The starting design is a nanobody of 122 residues. Its target is a peptidase S24/S26A/S26B/S26C domain-containing protein from a Candidatus Pacearchaeota archaeon, possibly just one domain of it. All structures and binding effects here are inferred by computation, and none has been observed.

Target sequence: MKDLLIKISRLILEMFGEVVVDEYKPTVDIPSPRDIVPNENIAYNKAKKTITIKGIRGDIWLTTVSDTNSMDPVMDYGHTCILTSDFNHEDLVIGSVVVYWNGERDIIHRITDIGDDDEGRFYILKGDNNSQPDNYIVRDWHIHWLLLGVIY

Starting binder: QVQLVESGGGSVQPGGSLRLSCVVSGYTFGEFPLGWFRQVPGKGLEWVSGINPRFGNTYYADSVKGRFTISQDNAKNTVYLQMNSLKPEDTAMYYCAADRPRPRSGKGYSYWGKGTQVTVSS

Residues are numbered sequentially along each chain, with no antibody numbering scheme.

All three binding loops meet the target. In CDR1, Phe32 and Pro33 lie against target Trp101. In CDR2, Asn52 and Tyr59 meet target His144, Phe55 meets Trp61, and Asn57 meets Trp145. In CDR3, Asp99 hydrogen-bonds to target Trp141 and His142, Arg102 forms a salt bridge with Asp117, and the backbone pairs with Asn135 and Ile137. Framework residues Phe37 and Trp47 cover target Trp141.

Each mutant is built on the running best, initially this design, and compared with it.

## Mutant 1: position 59

One would expect the tyrosine 59 to glutamate mutant to bind the target much more weakly than the running best.

The tyrosine ring in CDR2 rests against target His144. With glutamate, the binder cannot be placed reliably, so the new contacts are unknown. A plausible reading is that the mutation removes a contact while bringing an unpartnered negative charge to the interface.

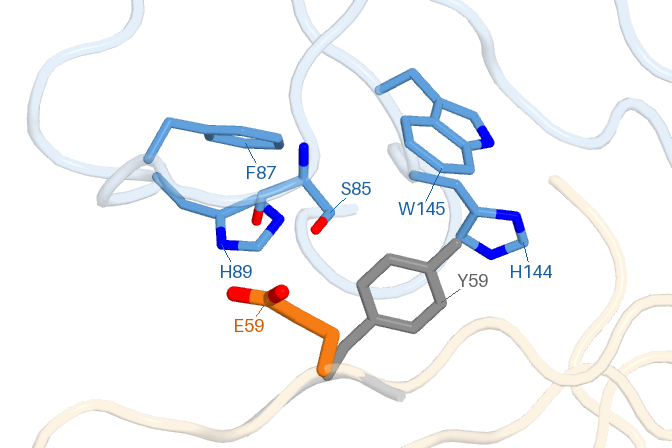
Tyrosine 59 to glutamate, overlaid on the earlier pose near target His144 and Trp145, with the old side chain gray, the new one orange and target residues blue. In every panel, a dashed line is a polar contact in that particular model; the description keeps to bonds found in a majority of the models.

## Mutant 2: positions 59, 103 and 105

The binder is altered by three mutations: tyrosine 59 to glutamate, proline 103 to histidine and serine 105 to leucine. Its predicted grip is thereby greatly loosened.

Pro103 and Ser105 in CDR3 only graze the target around Asn135. Again no dependable pose emerges. Glu59 is damaging by itself, so we learn only that the other two mutations do not rescue it.

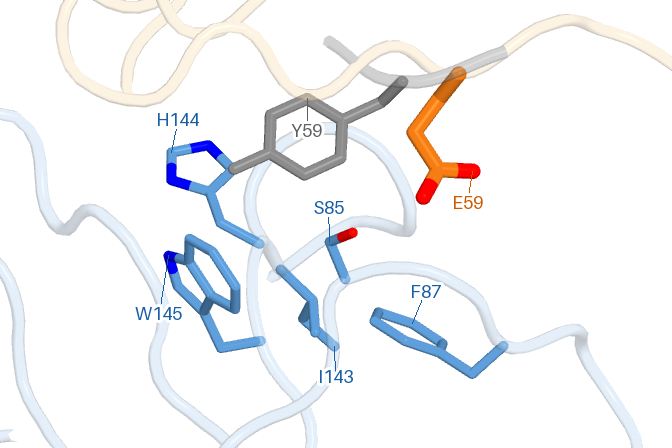
Tyrosine 59 to glutamate beside target Ile143, His144 and Trp145.

## Mutant 3: positions 32, 59 and 100

Our model suggests that combining phenylalanine 32 to serine, tyrosine 59 to leucine and arginine 100 to tyrosine hinders recognition of the target.

The original side chains meet target Trp101, His144 and Gly103 respectively, with Arg100 hydrogen-bonding to the glycine's backbone. The mutant's position is uncertain. Serine may be too short to cover Trp101, but with every loop changed, the blame cannot be assigned.

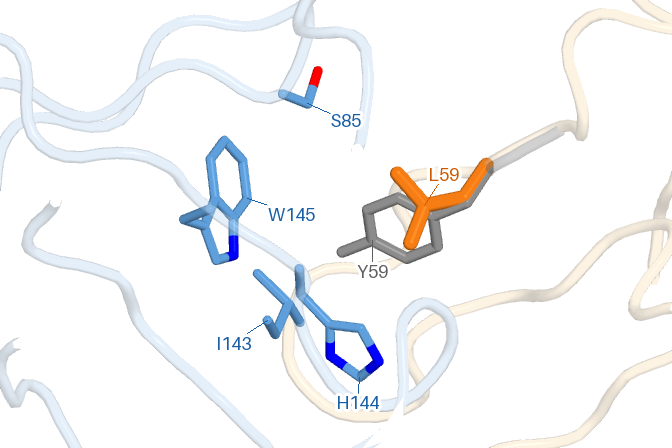
Tyrosine 59 to leucine, overlaid on the earlier pose near target Ile143, His144 and Trp145.

## Mutant 4: positions 100, 101 and 105

Under arginine 100 to lysine, proline 101 to serine and serine 105 to alanine, the interface is predicted to become far weaker.

Binder Pro101 nestles among target Trp101, Asn102, Tyr136 and His142. Serine offers less nonpolar surface and frees a backbone that proline restrains, which makes it a natural suspect. However, lysine also changes the group that bonds to target Gly103, and no trustworthy pose helps us separate the three effects.

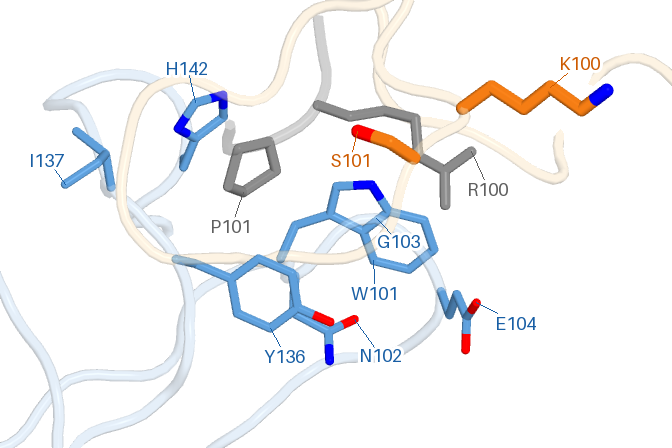
Proline 101 to serine and arginine 100 to lysine, overlaid on the earlier pose near target Trp101, Gly103, Tyr136 and His142.

## Mutant 5: position 55

Grafting phenylalanine 55 to asparagine onto the running best is expected to loosen its grip severely.

Phe55 in CDR2 leans on target Trp61, and without it the binder finds no clear placement. A small polar amide is probably a poor substitute for a flat hydrophobic ring next to a tryptophan.

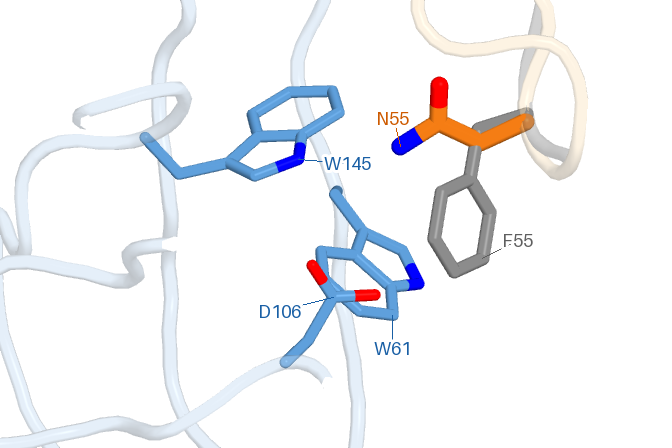
Phenylalanine 55 to asparagine, overlaid on the earlier pose near target Trp61, Asp106 and Trp145.

## Mutant 6: position 57

Compared with the running best, one would expect the asparagine 57 to leucine mutant to bind more tightly.

Asparagine touches target Trp145. Leucine keeps that contact and also reaches Ser85, and its nonpolar side chain likely suits the tryptophan better. Its CDR2 neighbors gain too: Phe55 now meets target Asp106 and Trp145, and Arg54 forms a salt bridge with Asp106. The framework gives up its contacts with target Asn88 and His89. Leu57 is carried forward in the new running best.

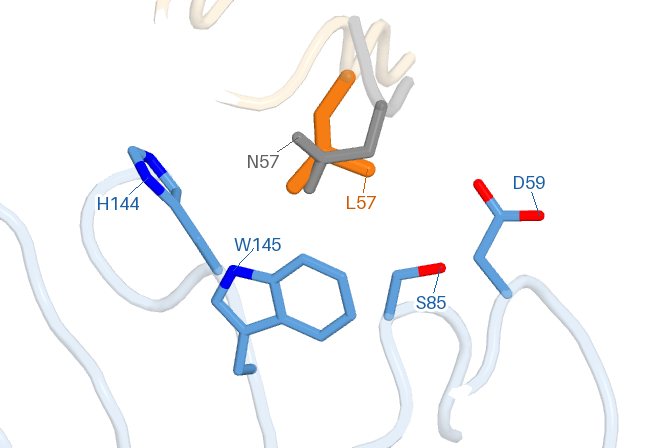
Asparagine 57 to leucine among target Asp59, Ser85, His144 and Trp145.

## Mutant 7: position 105

The binder is altered by serine 105 to leucine, and its modelled grip is thereby loosened a great deal.

In the current running best, Ser105 hydrogen-bonds to target Asn135 through both its backbone and its hydroxyl. The leucine mutant has no reliable pose. Leucine cannot make the side-chain bond, and its bulk may disturb the pairing of CDR3 with the target.

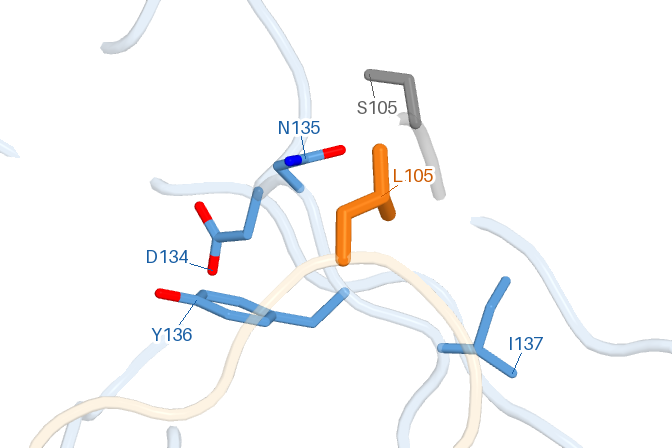
Serine 105 to leucine, overlaid on the earlier pose beside target Asp134 to Ile137.

## Mutant 8: position 33

Our model suggests that proline 33 to serine strongly hinders recognition.

Pro33 touches both target Trp101 and His144, whereas the serine mutant cannot be positioned with any certainty. Proline presumably supplies a compact nonpolar surface for these rings and helps hold CDR1 in shape.

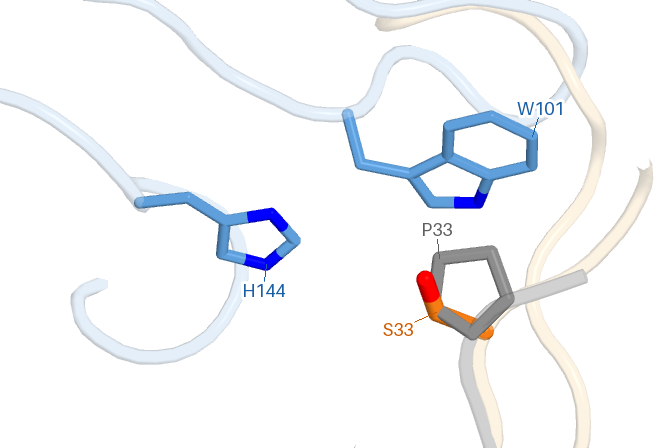
Proline 33 to serine, overlaid on the earlier pose near target Trp101 and His144.

## Mutant 9: position 55

Under phenylalanine 55 to arginine, the computed interface becomes much weaker.

Phe55 now lies against target Trp61, Asp106 and Trp145. Arginine could in principle pair with the aspartate, but no convincing pose appears. Binder Arg54 already serves that charge, and the two tryptophans seem to prefer the phenyl ring.

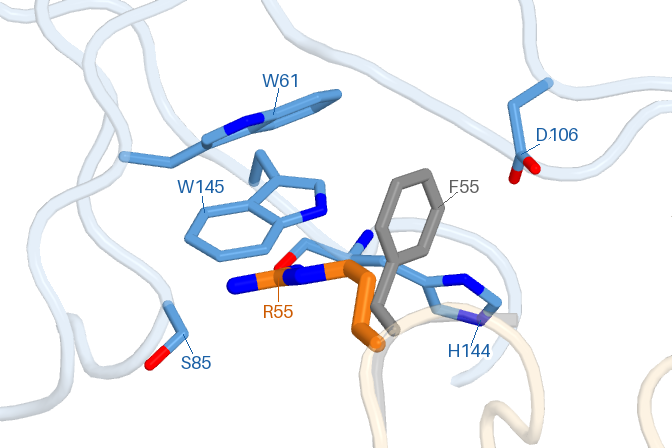
Phenylalanine 55 to arginine, overlaid on the earlier pose near target Trp61, Asp106 and Trp145.

## Mutant 10: position 100

Grafting arginine 100 to proline onto the running best leaves its predicted grip about the same.

Arg100 touches target Gly103 and forms a salt bridge with Glu104, while proline rests against Trp101 instead. Binder Asp99 trades its side-chain bonds to target Trp141 and His142 for a backbone bond to His142. Binder Tyr109 gains a hydrogen bond to the backbone of target Gly103, and Arg102 loses its salt bridge with Asp117. Gains and losses apparently cancel, and the running best keeps Arg100.

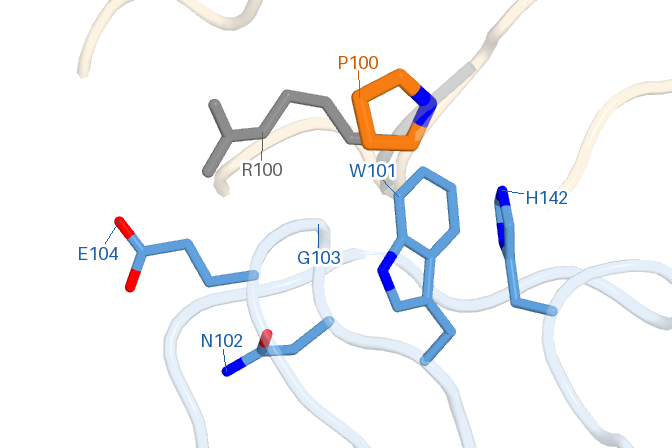
Arginine 100 to proline beside target Trp101, Gly103 and Glu104.

## Mutant 11: positions 30, 57 and 105

One would expect a mutant carrying glycine 30 to asparagine, leucine 57 to arginine and serine 105 to lysine to bind far more weakly than the running best.

Position 30 makes no lasting contact in either form. Arg57 leaves target Ser85 and Trp145 for Phe87, hydrogen-bonding to its backbone, and Lys105 keeps only the backbone bond to target Asn135. Binder Phe55, Pro33 and Phe37 lose target Trp61, His144 and Trp141 respectively. Phe55 picks up His144 and Tyr59 picks up Asp140 and Trp141, evidently without making up the loss. The binder seems to have shifted, though no single mutation can be held responsible.

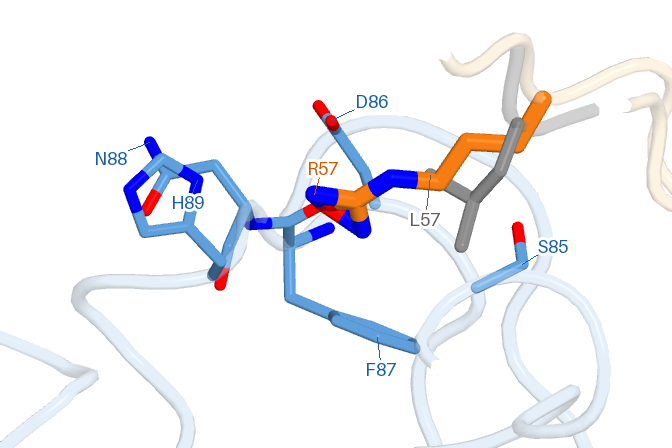
Leucine 57 to arginine near target Ser85 to His89, with the old binder overlaid on the new pose.

## Mutant 12: positions 55, 57 and 103

The binder is altered by phenylalanine 55 to tryptophan, leucine 57 to phenylalanine and proline 103 to isoleucine. Its expected grip is thereby much loosened.

Phe55 and Leu57 share target Trp145, while Pro103 merely brushes Asn135 to Ile137. The mutant's placement is unresolved. Enlarging both CDR2 residues may overcrowd their patch, or removing the proline may unsettle CDR3.

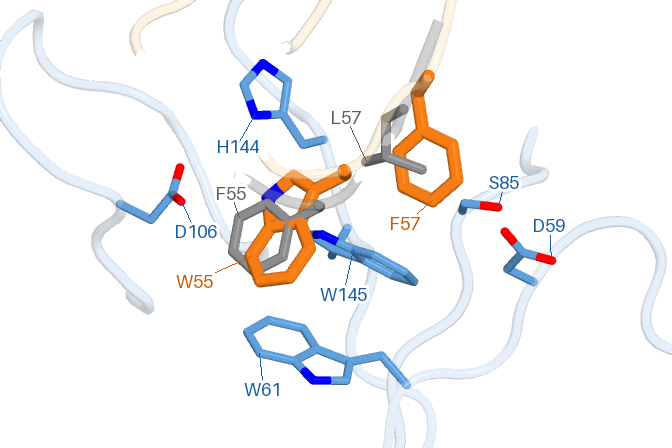
Phenylalanine 55 to tryptophan and leucine 57 to phenylalanine near target Trp61, Ser85 and Trp145.

## Mutant 13: position 32

Our model suggests that phenylalanine 32 to arginine enhances recognition of the target.

Both side chains lie against target Trp101, and binder Pro33 loses its contact with His144, so the contacts do not explain the gain. An attraction between arginine's positive charge and the tryptophan ring is one possibility. Arg32 joins Leu57 in the running best.

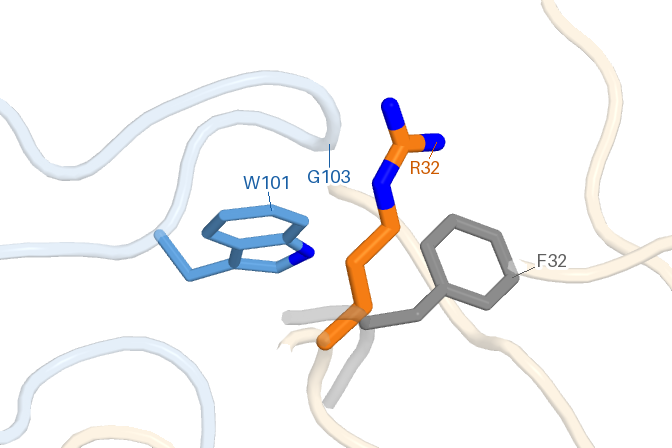
Phenylalanine 32 to arginine beside target Trp101 and Gly103.

## Mutant 14: position 55

Under phenylalanine 55 to isoleucine, the interface is predicted to weaken sharply.

Phenylalanine spans target Trp61, Asp106 and Trp145, while the isoleucine mutant yields no credible pose. Hydrophobicity alone appears insufficient. Taken with asparagine and arginine, this suggests that the ring's flat shape and reach matter.

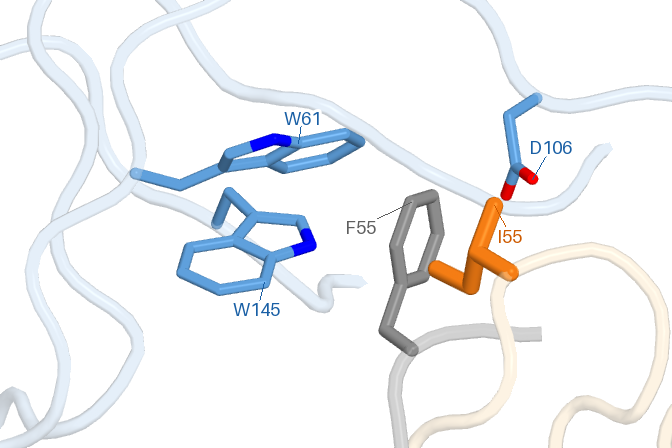
Phenylalanine 55 to isoleucine, overlaid on the earlier pose near target Trp61, Asp106 and Trp145.

## Mutant 15: positions 52, 59 and 104

Grafting asparagine 52 to leucine, tyrosine 59 to arginine and arginine 104 to isoleucine onto the running best improves its predicted grip.

Leu52 stays against target His144 but gives up asparagine's hydrogen bond. Arg59 leaves His144 and hydrogen-bonds to the backbone of target Asp140 and Ile143. Glutamate cannot donate such bonds, which may help explain its poor showing here. Ile104 loses arginine's contacts with target Ile124 and Asp134, but still covers Asn135 to Ile137 and keeps the backbone bonds to Asn135. Binder Pro33 regains target His144, and Leu57 reaches Asp59. All three mutations are kept, and the credit belongs to the set.

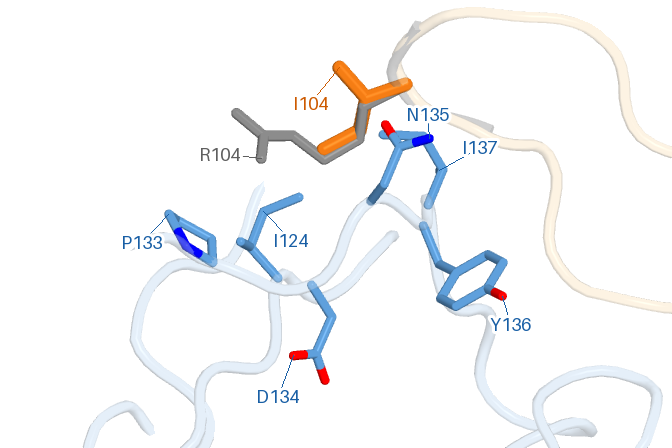
Arginine 104 to isoleucine near target Ile124 and Pro133 to Ile137.

## The resulting design

Mutant 15 is the best overall, differing from the start by Arg32, Leu52, Leu57, Arg59 and Ile104. It is predicted to bind far better than the starting design, although its modelled interface is only moderately certain.

Final binder: QVQLVESGGGSVQPGGSLRLSCVVSGYTFGERPLGWFRQVPGKGLEWVSGILPRFGLTRYADSVKGRFTISQDNAKNTVYLQMNSLKPEDTAMYYCAADRPRPISGKGYSYWGKGTQVTVSS

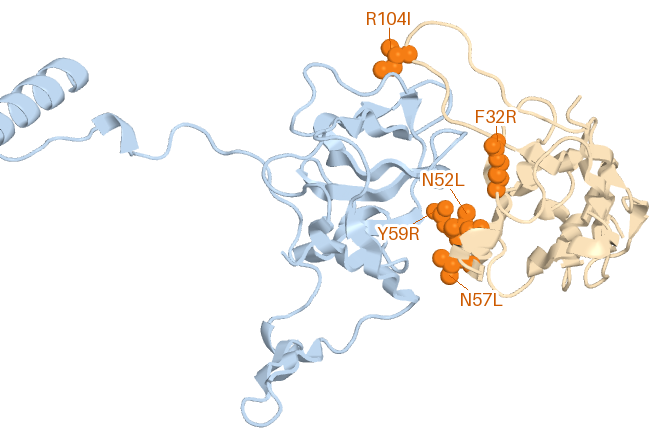
The whole final complex, with the target pale blue, the binder pale orange and the side chains that differ from the start as orange spheres.

The predictions favor a binder that fits closely over the target's aromatic side chains. In CDR2, that means phenylalanine at 55 against target Trp61 and Trp145, leucine at 57 beside it, and Arg54 paired with target Asp106. In CDR1, they favor proline at 33 and arginine at 32 against target Trp101. Leu52, Arg59 and Ile104 are favored as a group.

In CDR3, the modelled interface rests on Pro101 among the target's rings, backbone pairing with target Asn135 and Ile137, and a small hydrogen-bonding serine at 105. Position 100 accepts arginine or proline.

The predictions disfavor glutamate at 59, serine at 33, leucine at 105, and asparagine, arginine or isoleucine at 55. Serine at 101 and larger residues at 57 are also suspect, though they appear only alongside other mutations.